Researcher: What do we know about how this starting nanobody sits on its target, a YcfA-like protein from Bacillota?

Target sequence: MLLGKWDKLIRDILSENKNLRFDDLSKALIKMGYKEYQPKSGGSHYTYRKEKCMPITLPKQQPMNKAYIELVSNAVKQYLETEG

Starting nanobody: QVQLQESGGGLVQAGGSLRLSCAASGGTSSILHMGWFRQAPGKEREFVAASHWRVDFTYYADSVRGRFTISRDNAKNTVYLEMNSLKPEDTAVYYCAARVRPKGRVSSTSAYDFWGQGTQVTVSS

Backbone model:
């Protein structure tokens, strides 16, 4: 793993940086152990699931709506308390 | 091996303030969190506060939230605990601890691999 990339991503997500993209949020969820599920036919929303965690659904959109950034930020906070 | 040295303990009157410091040396690049715990006579060591080492994310026990502030200075490999509005029940030996592996919760003593020797804080009425 390249040093510092994960730390920067966490920092951006916790600050709810408005320039975060779908790929940034997806990458963070996957690294935290969520499994990605593609949208059903015609849909645009990806679902992320992890045991004992509420599922998180993200649309592939730009700019990313702040509400989705907040959902991932909460997941990061929980992860940092226990695993990270 | 991470080595931790606390300083700043002492005697203070209720309502007063005190600032603790903990300097880390050795394999500090492996640190995930730095934390403060305390132990009063006859009691188990209990969580006070912790800071994530790389990002601005902090954790507090309910009993100290709003009164204590943890901060870090990565350039000096040091964490601080600013204690305000001190109460006699805050009297304890305060221990600095370093978490270097992702095990357990940040508020659990078992999550921390390295410990300082402690500094006494005594709050008189």
């Amino acid at each position: 793993m390249l040093l510092g990339k994960w730390d920067k991503l966490i920092r951006d997500i916790l600050s709810e940086n408005k320039n975060l993209r779908f790929d940034d949020l997806s990458k963070a969820l996957i690294k935290m152990g969520y499994k990605e599920y593609q949208p059903k036919s015609g849909g645009s929303h990806y679902t992320y699931r992890k045991e004992k965690c509420m599922p998180i659904t993200l649309p592939k959109q730009q700019p990313m709506n702040k509400a989705y950034i907040e959902l991932v930020s909460n997941a990061v906070k929980q992860y940092l308390e226990t695993e990270g | 091996q991470v080595q931790l040295q606390e300083s700043g303990g002492g005697l203070v009157q209720a309502g007063g303030s005190l600032r603790l410091s903990c300097a880390a040396s050795g394999g500090t690049s492996s640190i995930l969190h730095m934390g403060w715990f305390r132990q009063a006579p006859g009691k188990e060591r209990e969580f006070v506060a912790a800071s994530h080492w790389r990002v601005d994310f902090t954790y507090y026990a309910d009993s100290v939230r709003g009164r204590f502030t943890i901060s870090r200075d990565n350039a000096k490999n040091t964490v601080y605990l600013e204690m305000n509005s001190l109460k006699p029940e805050d009297t304890a030996v305060y221990y600095c601890a370093a978490r270097v592996r992702p095990k357990g919760r940040v508020s659990s003593t078992s999550a921390y691999d390295f410990w300082g020797q402690g500094t006494q804080v005594t709050v008189s009425s």

Modeller: The prediction finds no reliable placement for it. Every structure and outcome here is computed, and none rests on a binding measurement. Residues are numbered sequentially along each chain, without an antibody numbering scheme. Each design is compared with the baseline, meaning the best design so far.

Researcher: What does H33W do in the binder's CDR1?

Modeller: It is predicted to boost binding, and this design becomes the baseline. With histidine there is no dependable pose. Tryptophan rests against the target's L80 and hydrogen bonds to that residue's backbone. Its larger ring system probably anchors the nanobody by offering both a broad hydrophobic face and an NH donor.

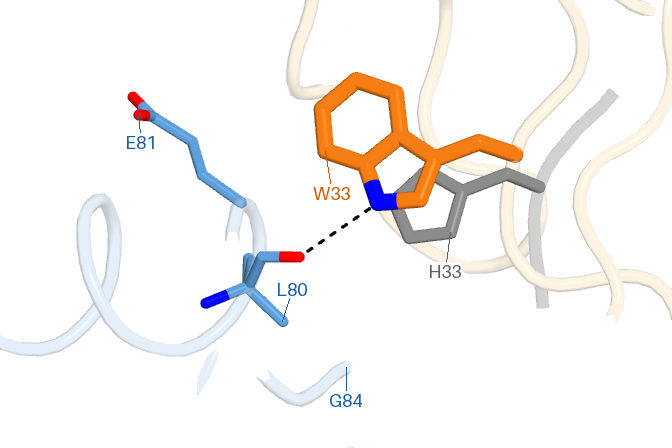
H33W is shown near target residues L80, E81 and G84, with the old side chain gray, the new one orange and the target's residues blue. These views use one predicted model apiece and draw its polar contacts as dashes; only those that persist from model to model count as bonds in the text.

Researcher: And G104K, in CDR3?

Modeller: Predicted binding is essentially unchanged, so the baseline stays. Glycine only grazes the target's E81 and T82, while the lysine forms a backbone-to-backbone hydrogen bond with T82. The binder's R99, however, loses its bond to the E81 backbone, and the two changes may cancel.

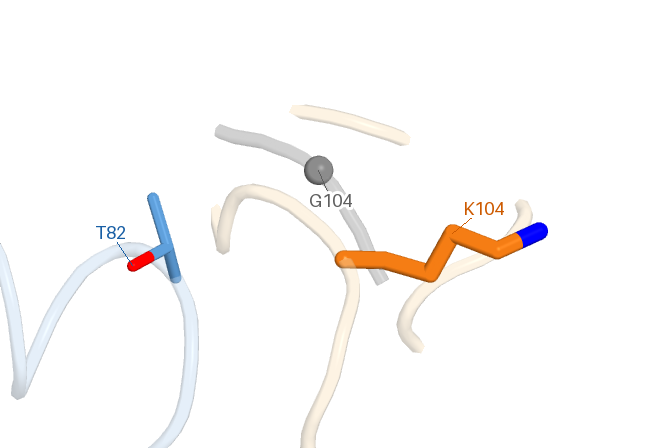
G104K is shown beside target residue T82.

Researcher: How does D56W in CDR2 fare?

Modeller: It is expected neither to help nor to hurt. Neither aspartate nor tryptophan keeps a steady contact with the target, and the neighbouring binder residue F57 loses touch with the target's E81. A large hydrophobic side chain seems to offer little where it has no partner.

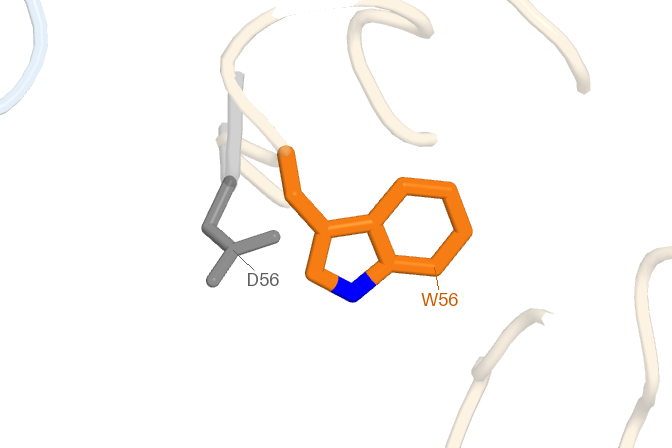
D56W is shown with no target residue close enough to draw.

Researcher: What about L32Y in CDR1?

Modeller: The predicted effect is neutral. Both side chains lie against G84, the target's last residue. The binder's R54, P102 and R105 gain contacts with the target's M1, G84 and T82, respectively. Meanwhile W33 and R99 lose hydrogen bonds to the backbones of the target's L80 and E81, and the binder's H52 leaves L80. This looks like an even trade.

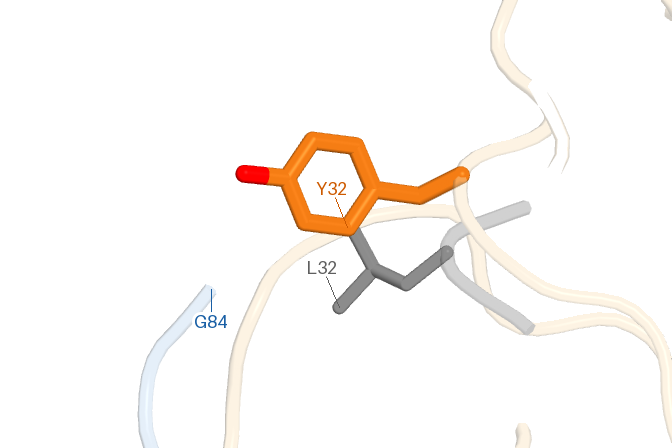
L32Y is shown next to target residue G84.

Researcher: What happens with P102F in CDR3?

Modeller: The design is predicted to bind about as tightly as the baseline. Proline touches the target's E83, whereas phenylalanine spreads across E81 through G84, and the binder's R54 gains a hydrogen bond to the G84 backbone. In exchange, F57 comes away from the target's E81 and R99 loses its bond to the T82 backbone. The wider coverage brings no net gain, so proline stays.

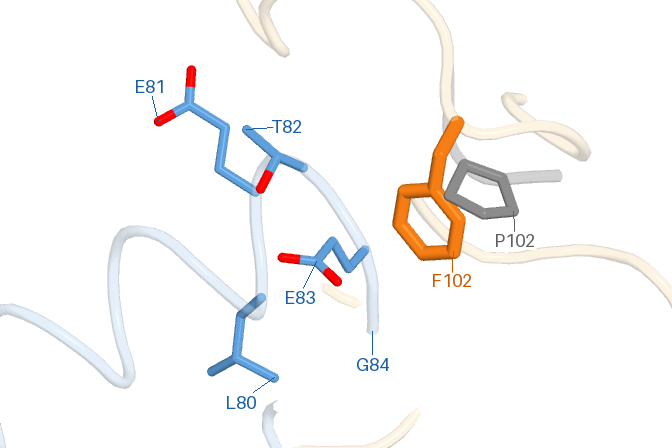
P102F is shown with the target stretch from L80 to G84.

Researcher: And V55L in CDR2?

Modeller: No real change in binding is predicted. Valine sits against D7 and I10, in a helix near the target's N-terminus. Leucine keeps those contacts and reaches the target's L80 as well, but the binder's H52 loses L80, so one contact may simply replace another.

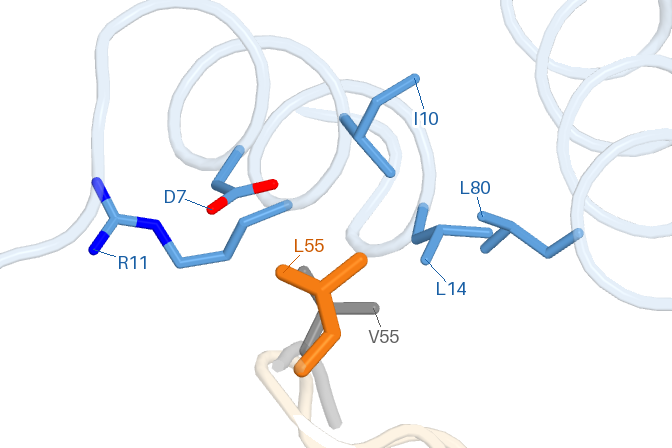
V55L is shown among target residues D7, I10, R11, L14 and L80.

Researcher: What does F57Y do, further along CDR2?

Modeller: It is predicted to boost binding greatly, and it joins W33 in the baseline. Phenylalanine lies against the target's L14, K77, L80 and E81. Tyrosine gives up L14, keeps the others and adds a hydrogen bond to E81, although the binder's R99 loses its bond to the E81 backbone. The likely advantage is that the ring still covers the helix while the new hydroxyl suits the acidic neighbour.

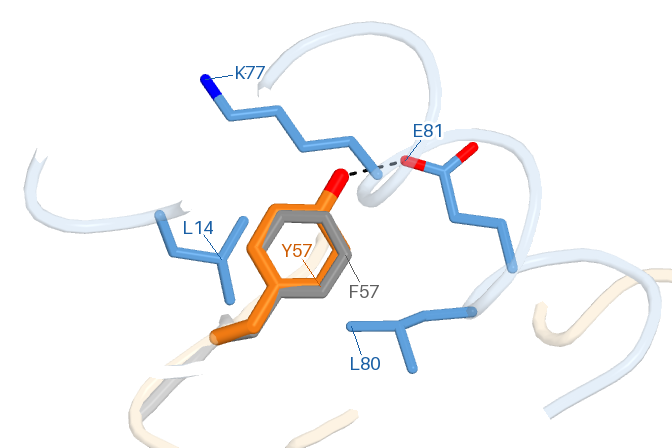
F57Y is shown with target residues L14, K77, L80 and E81.

Researcher: How about P102H in CDR3?

Modeller: That mutation is expected to hurt, and it is dropped. In this baseline, proline contacts the target's E83 and G84. Histidine keeps both and adds a hydrogen bond to the E83 backbone, so the contacts don't explain the loss. Proline's rigidity may be useful, but phenylalanine's earlier neutral result argues against a strict need for it.

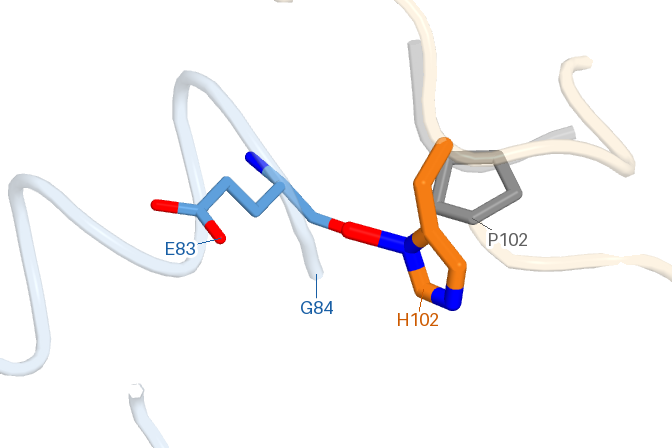
P102H is shown beside target residues E83 and G84.

Researcher: What comes of Y57E?

Modeller: The predicted effect is strongly negative. Glutamate still touches the target's K77 and L80, but the packing and hydrogen bond with E81 disappear. The binder's V106 also loses its backbone bond to E81, and V55 leaves the target's D7, though R99 regains its bond to the E81 backbone. Removing the ring and placing an acid near another acid probably outweighs any attraction to K77.

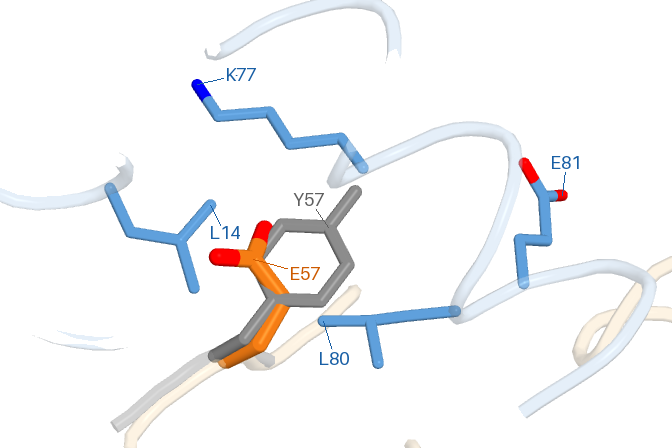
Y57E is shown with target residues L14, K77, L80 and E81.

Researcher: And H52I, also in CDR2?

Modeller: This design is predicted to bind far more weakly. Histidine rests on the target's L80, and with isoleucine the nanobody has no reliable pose. Isoleucine might seem a natural partner for leucine, but the site may need histidine's flat shape or its polarity. Without a pose, the cause remains uncertain.

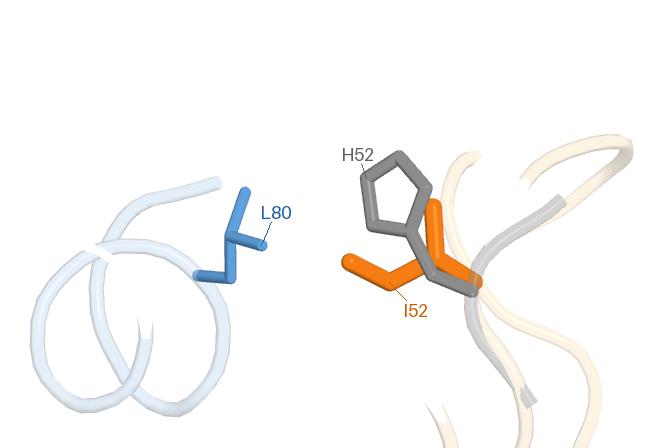
H52I is shown near target residue L80, with the variant laid onto the earlier design's pose.

Researcher: What does V55N do?

Modeller: It is expected to make little difference, and valine stays. The contacts shift from the target's D7 and I10 to I10 and L14. Since valine, leucine and polar asparagine all fare similarly, this position appears tolerant of modest changes in size and polarity.

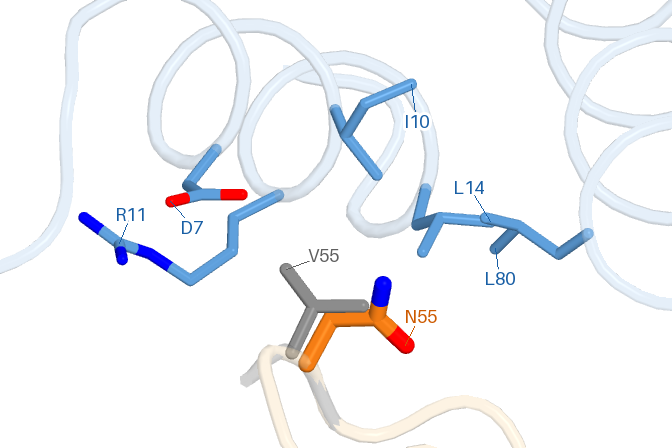
V55N is shown among target residues D7, I10, R11, L14 and L80.

Researcher: How does Y57H compare?

Modeller: Its predicted binding is about level with the baseline, which keeps tyrosine. Histidine packs less against the target's E81 but preserves the hydrogen bond to it, along with the K77 and L80 contacts. The binder's W33, V55 and R105 also pick up the target's E81, L14 and T82, respectively. This supports the idea that an aromatic ring able to donate a hydrogen bond suits the site.

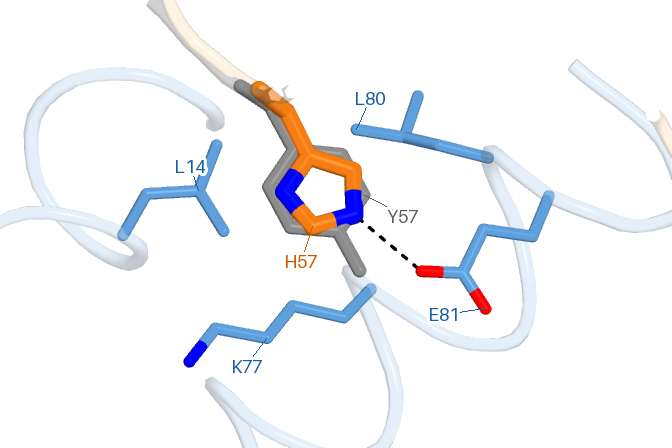
Y57H is shown with target residues L14, K77, L80 and E81.

Researcher: What about Y59A in CDR2?

Modeller: The predicted effect is negligible, so the baseline stands. Tyrosine leans on the target's E81, while alanine makes no lasting contact and the binder's W33 gains one with E81. Either this tyrosine contributes little or W33 makes up for it.

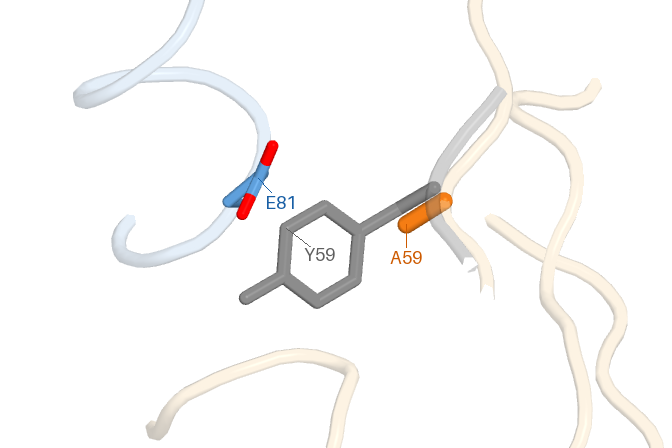
Y59A is shown near target residue E81.

Researcher: And W33A in CDR1?

Modeller: It is predicted to diminish binding sharply. In the baseline, W33 lies against the target's L80 and hydrogen bonds to the backbones of L80 and G84. With alanine, the nanobody no longer has a dependable placement. Together with the starting histidine, this suggests that tryptophan is an anchor these smaller side chains cannot replace.

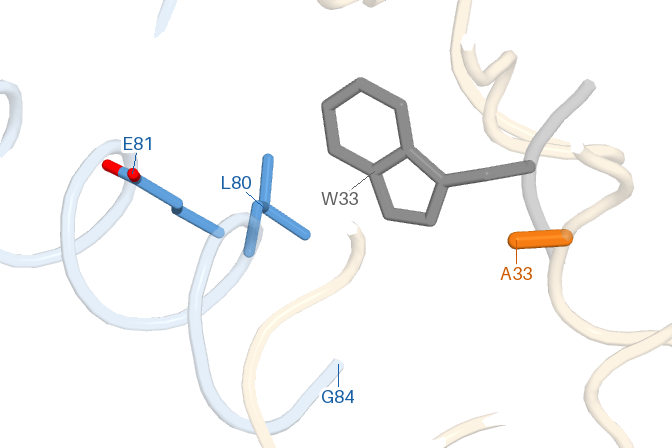
W33A is shown with target residues L80, E81 and G84.

Researcher: What happens with Y57K?

Modeller: It is expected to hurt badly. In place of tyrosine's contacts with the target's K77, L80 and E81, there is no trustworthy pose at all. Lysine could in principle pair with E81, but it lacks a ring and would bring a positive charge near K77, either of which may account for the result.

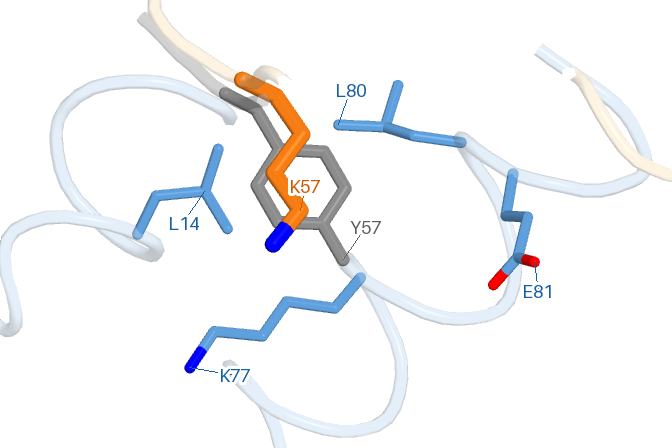
Y57K is shown with target residues L14, K77, L80 and E81.

Researcher: How does V106L fare in CDR3?

Modeller: The design is predicted to bind more weakly, so valine stays. Both residues touch the target's E81 and bond to it backbone to backbone, and leucine also reaches L80. The binder's Y57 and R105 gain contacts with the target's L14 and T82, and R99 moves a hydrogen bond from the T82 backbone to that of E83. W33, though, loses its bond to the L80 backbone, so the extra bulk may disturb that anchor.

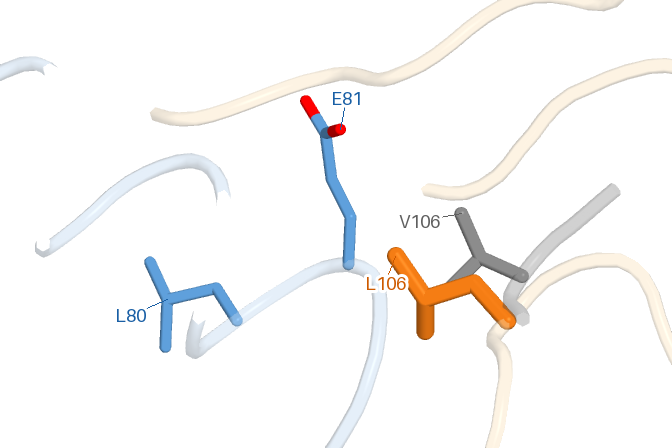
V106L is shown beside target residues L80 and E81.

Researcher: And L32P in CDR1?

Modeller: A large negative effect on binding is predicted. Leucine touches the target's G84, whereas proline has no steady contact. The binder's R54 gains a backbone hydrogen bond to the target's R11, and V55 picks up L14 and L80, evidently without compensating. Tyrosine keeps the G84 contact and is tolerated, so that contact may matter, or proline may distort the backbone next to W33.

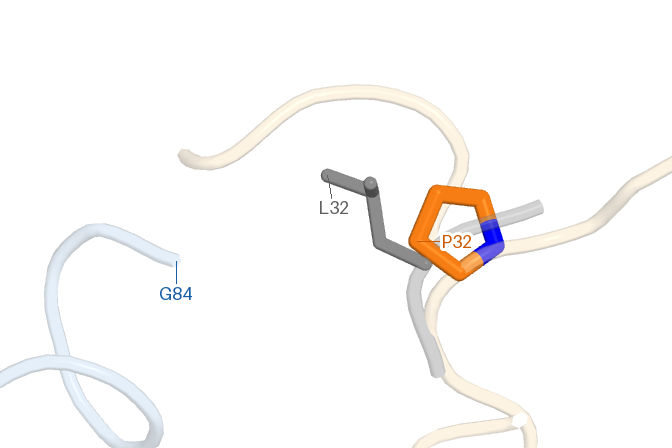
L32P is shown near target residue G84.

Researcher: What does Y57R do?

Modeller: Arginine is also predicted to diminish binding greatly. It still touches the target's K77, putting like charges close together, and it loses tyrosine's contacts with L80 and E81. The binder's V55 shifts from the target's D7 to R11, and R99 regains its bond to the E81 backbone. With K77 and E81 both nearby, a charge of either sign probably meets an unfavorable neighbour.

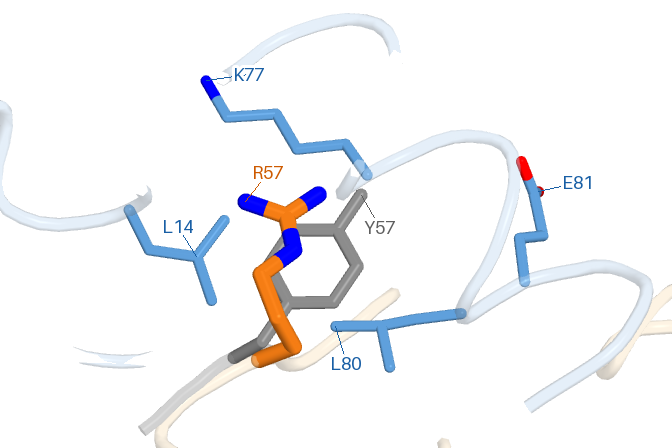
Y57R is shown with target residues L14, K77, L80 and E81.

Researcher: How about Y59L in CDR2?

Modeller: It is expected to help, and it enters the baseline. Leucine rests against the target's E81 just as tyrosine does, so the contacts alone don't explain the gain. It may fit more comfortably than tyrosine while keeping a contact that alanine is too short to make.

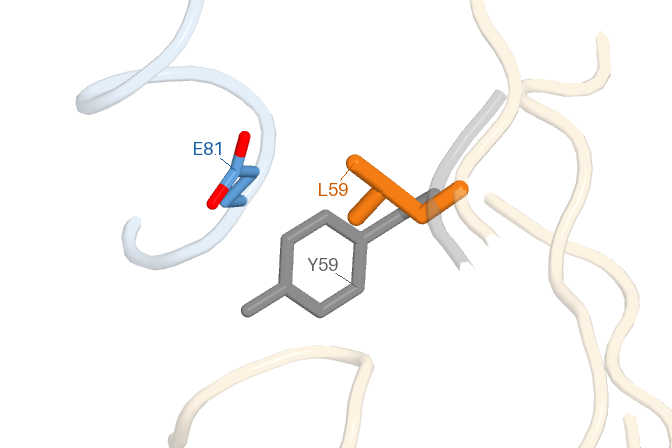
Y59L is shown next to target residue E81.

Researcher: Which design is best overall?

Modeller: The one carrying H33W, F57Y and Y59L. It is predicted to bind far more tightly than the starting nanobody, and its modelled interface is well defined.

Final nanobody: QVQLQESGGGLVQAGGSLRLSCAASGGTSSILWMGWFRQAPGKEREFVAASHWRVDYTLYADSVRGRFTISRDNAKNTVYLEMNSLKPEDTAVYYCAARVRPKGRVSSTSAYDFWGQGTQVTVSS

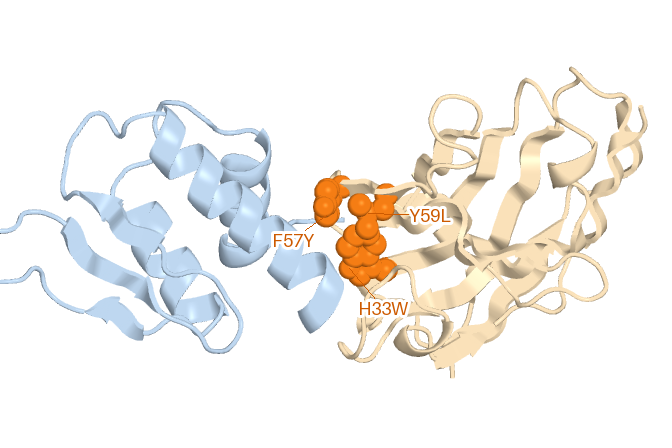
The final complex is shown with the target pale blue, the binder pale orange and the side chains that differ from the start as orange spheres.

Researcher: What does this target want from a binder?

Modeller: The predictions favor gripping its last helix and tail, from K77 to G84, especially L80, E81 and the available backbone. On the binder, they favor tryptophan at 33 to cover L80 and bond to the backbone, with histidine retained at 52. Position 57 does best with an aromatic hydrogen-bond donor for E81, either tyrosine or histidine. Leucine is preferred at 59, valine at 106, and a side chain that reaches the target's G84 at 32.

The modelled interface also has the binder's R99 bonding to the T82 and G84 backbones, and R54 forming a salt bridge with the target's D7, though no mutation tests either directly. Binder positions 55, 56 and 104 tolerate the changes tried. The predictions argue against glutamate, lysine or arginine at 57, a smaller side chain at 33, isoleucine at 52, proline at 32, histidine at 102 and leucine at 106. They favor preserving the anchors around the target's L80 and E81 over simply adding contacts.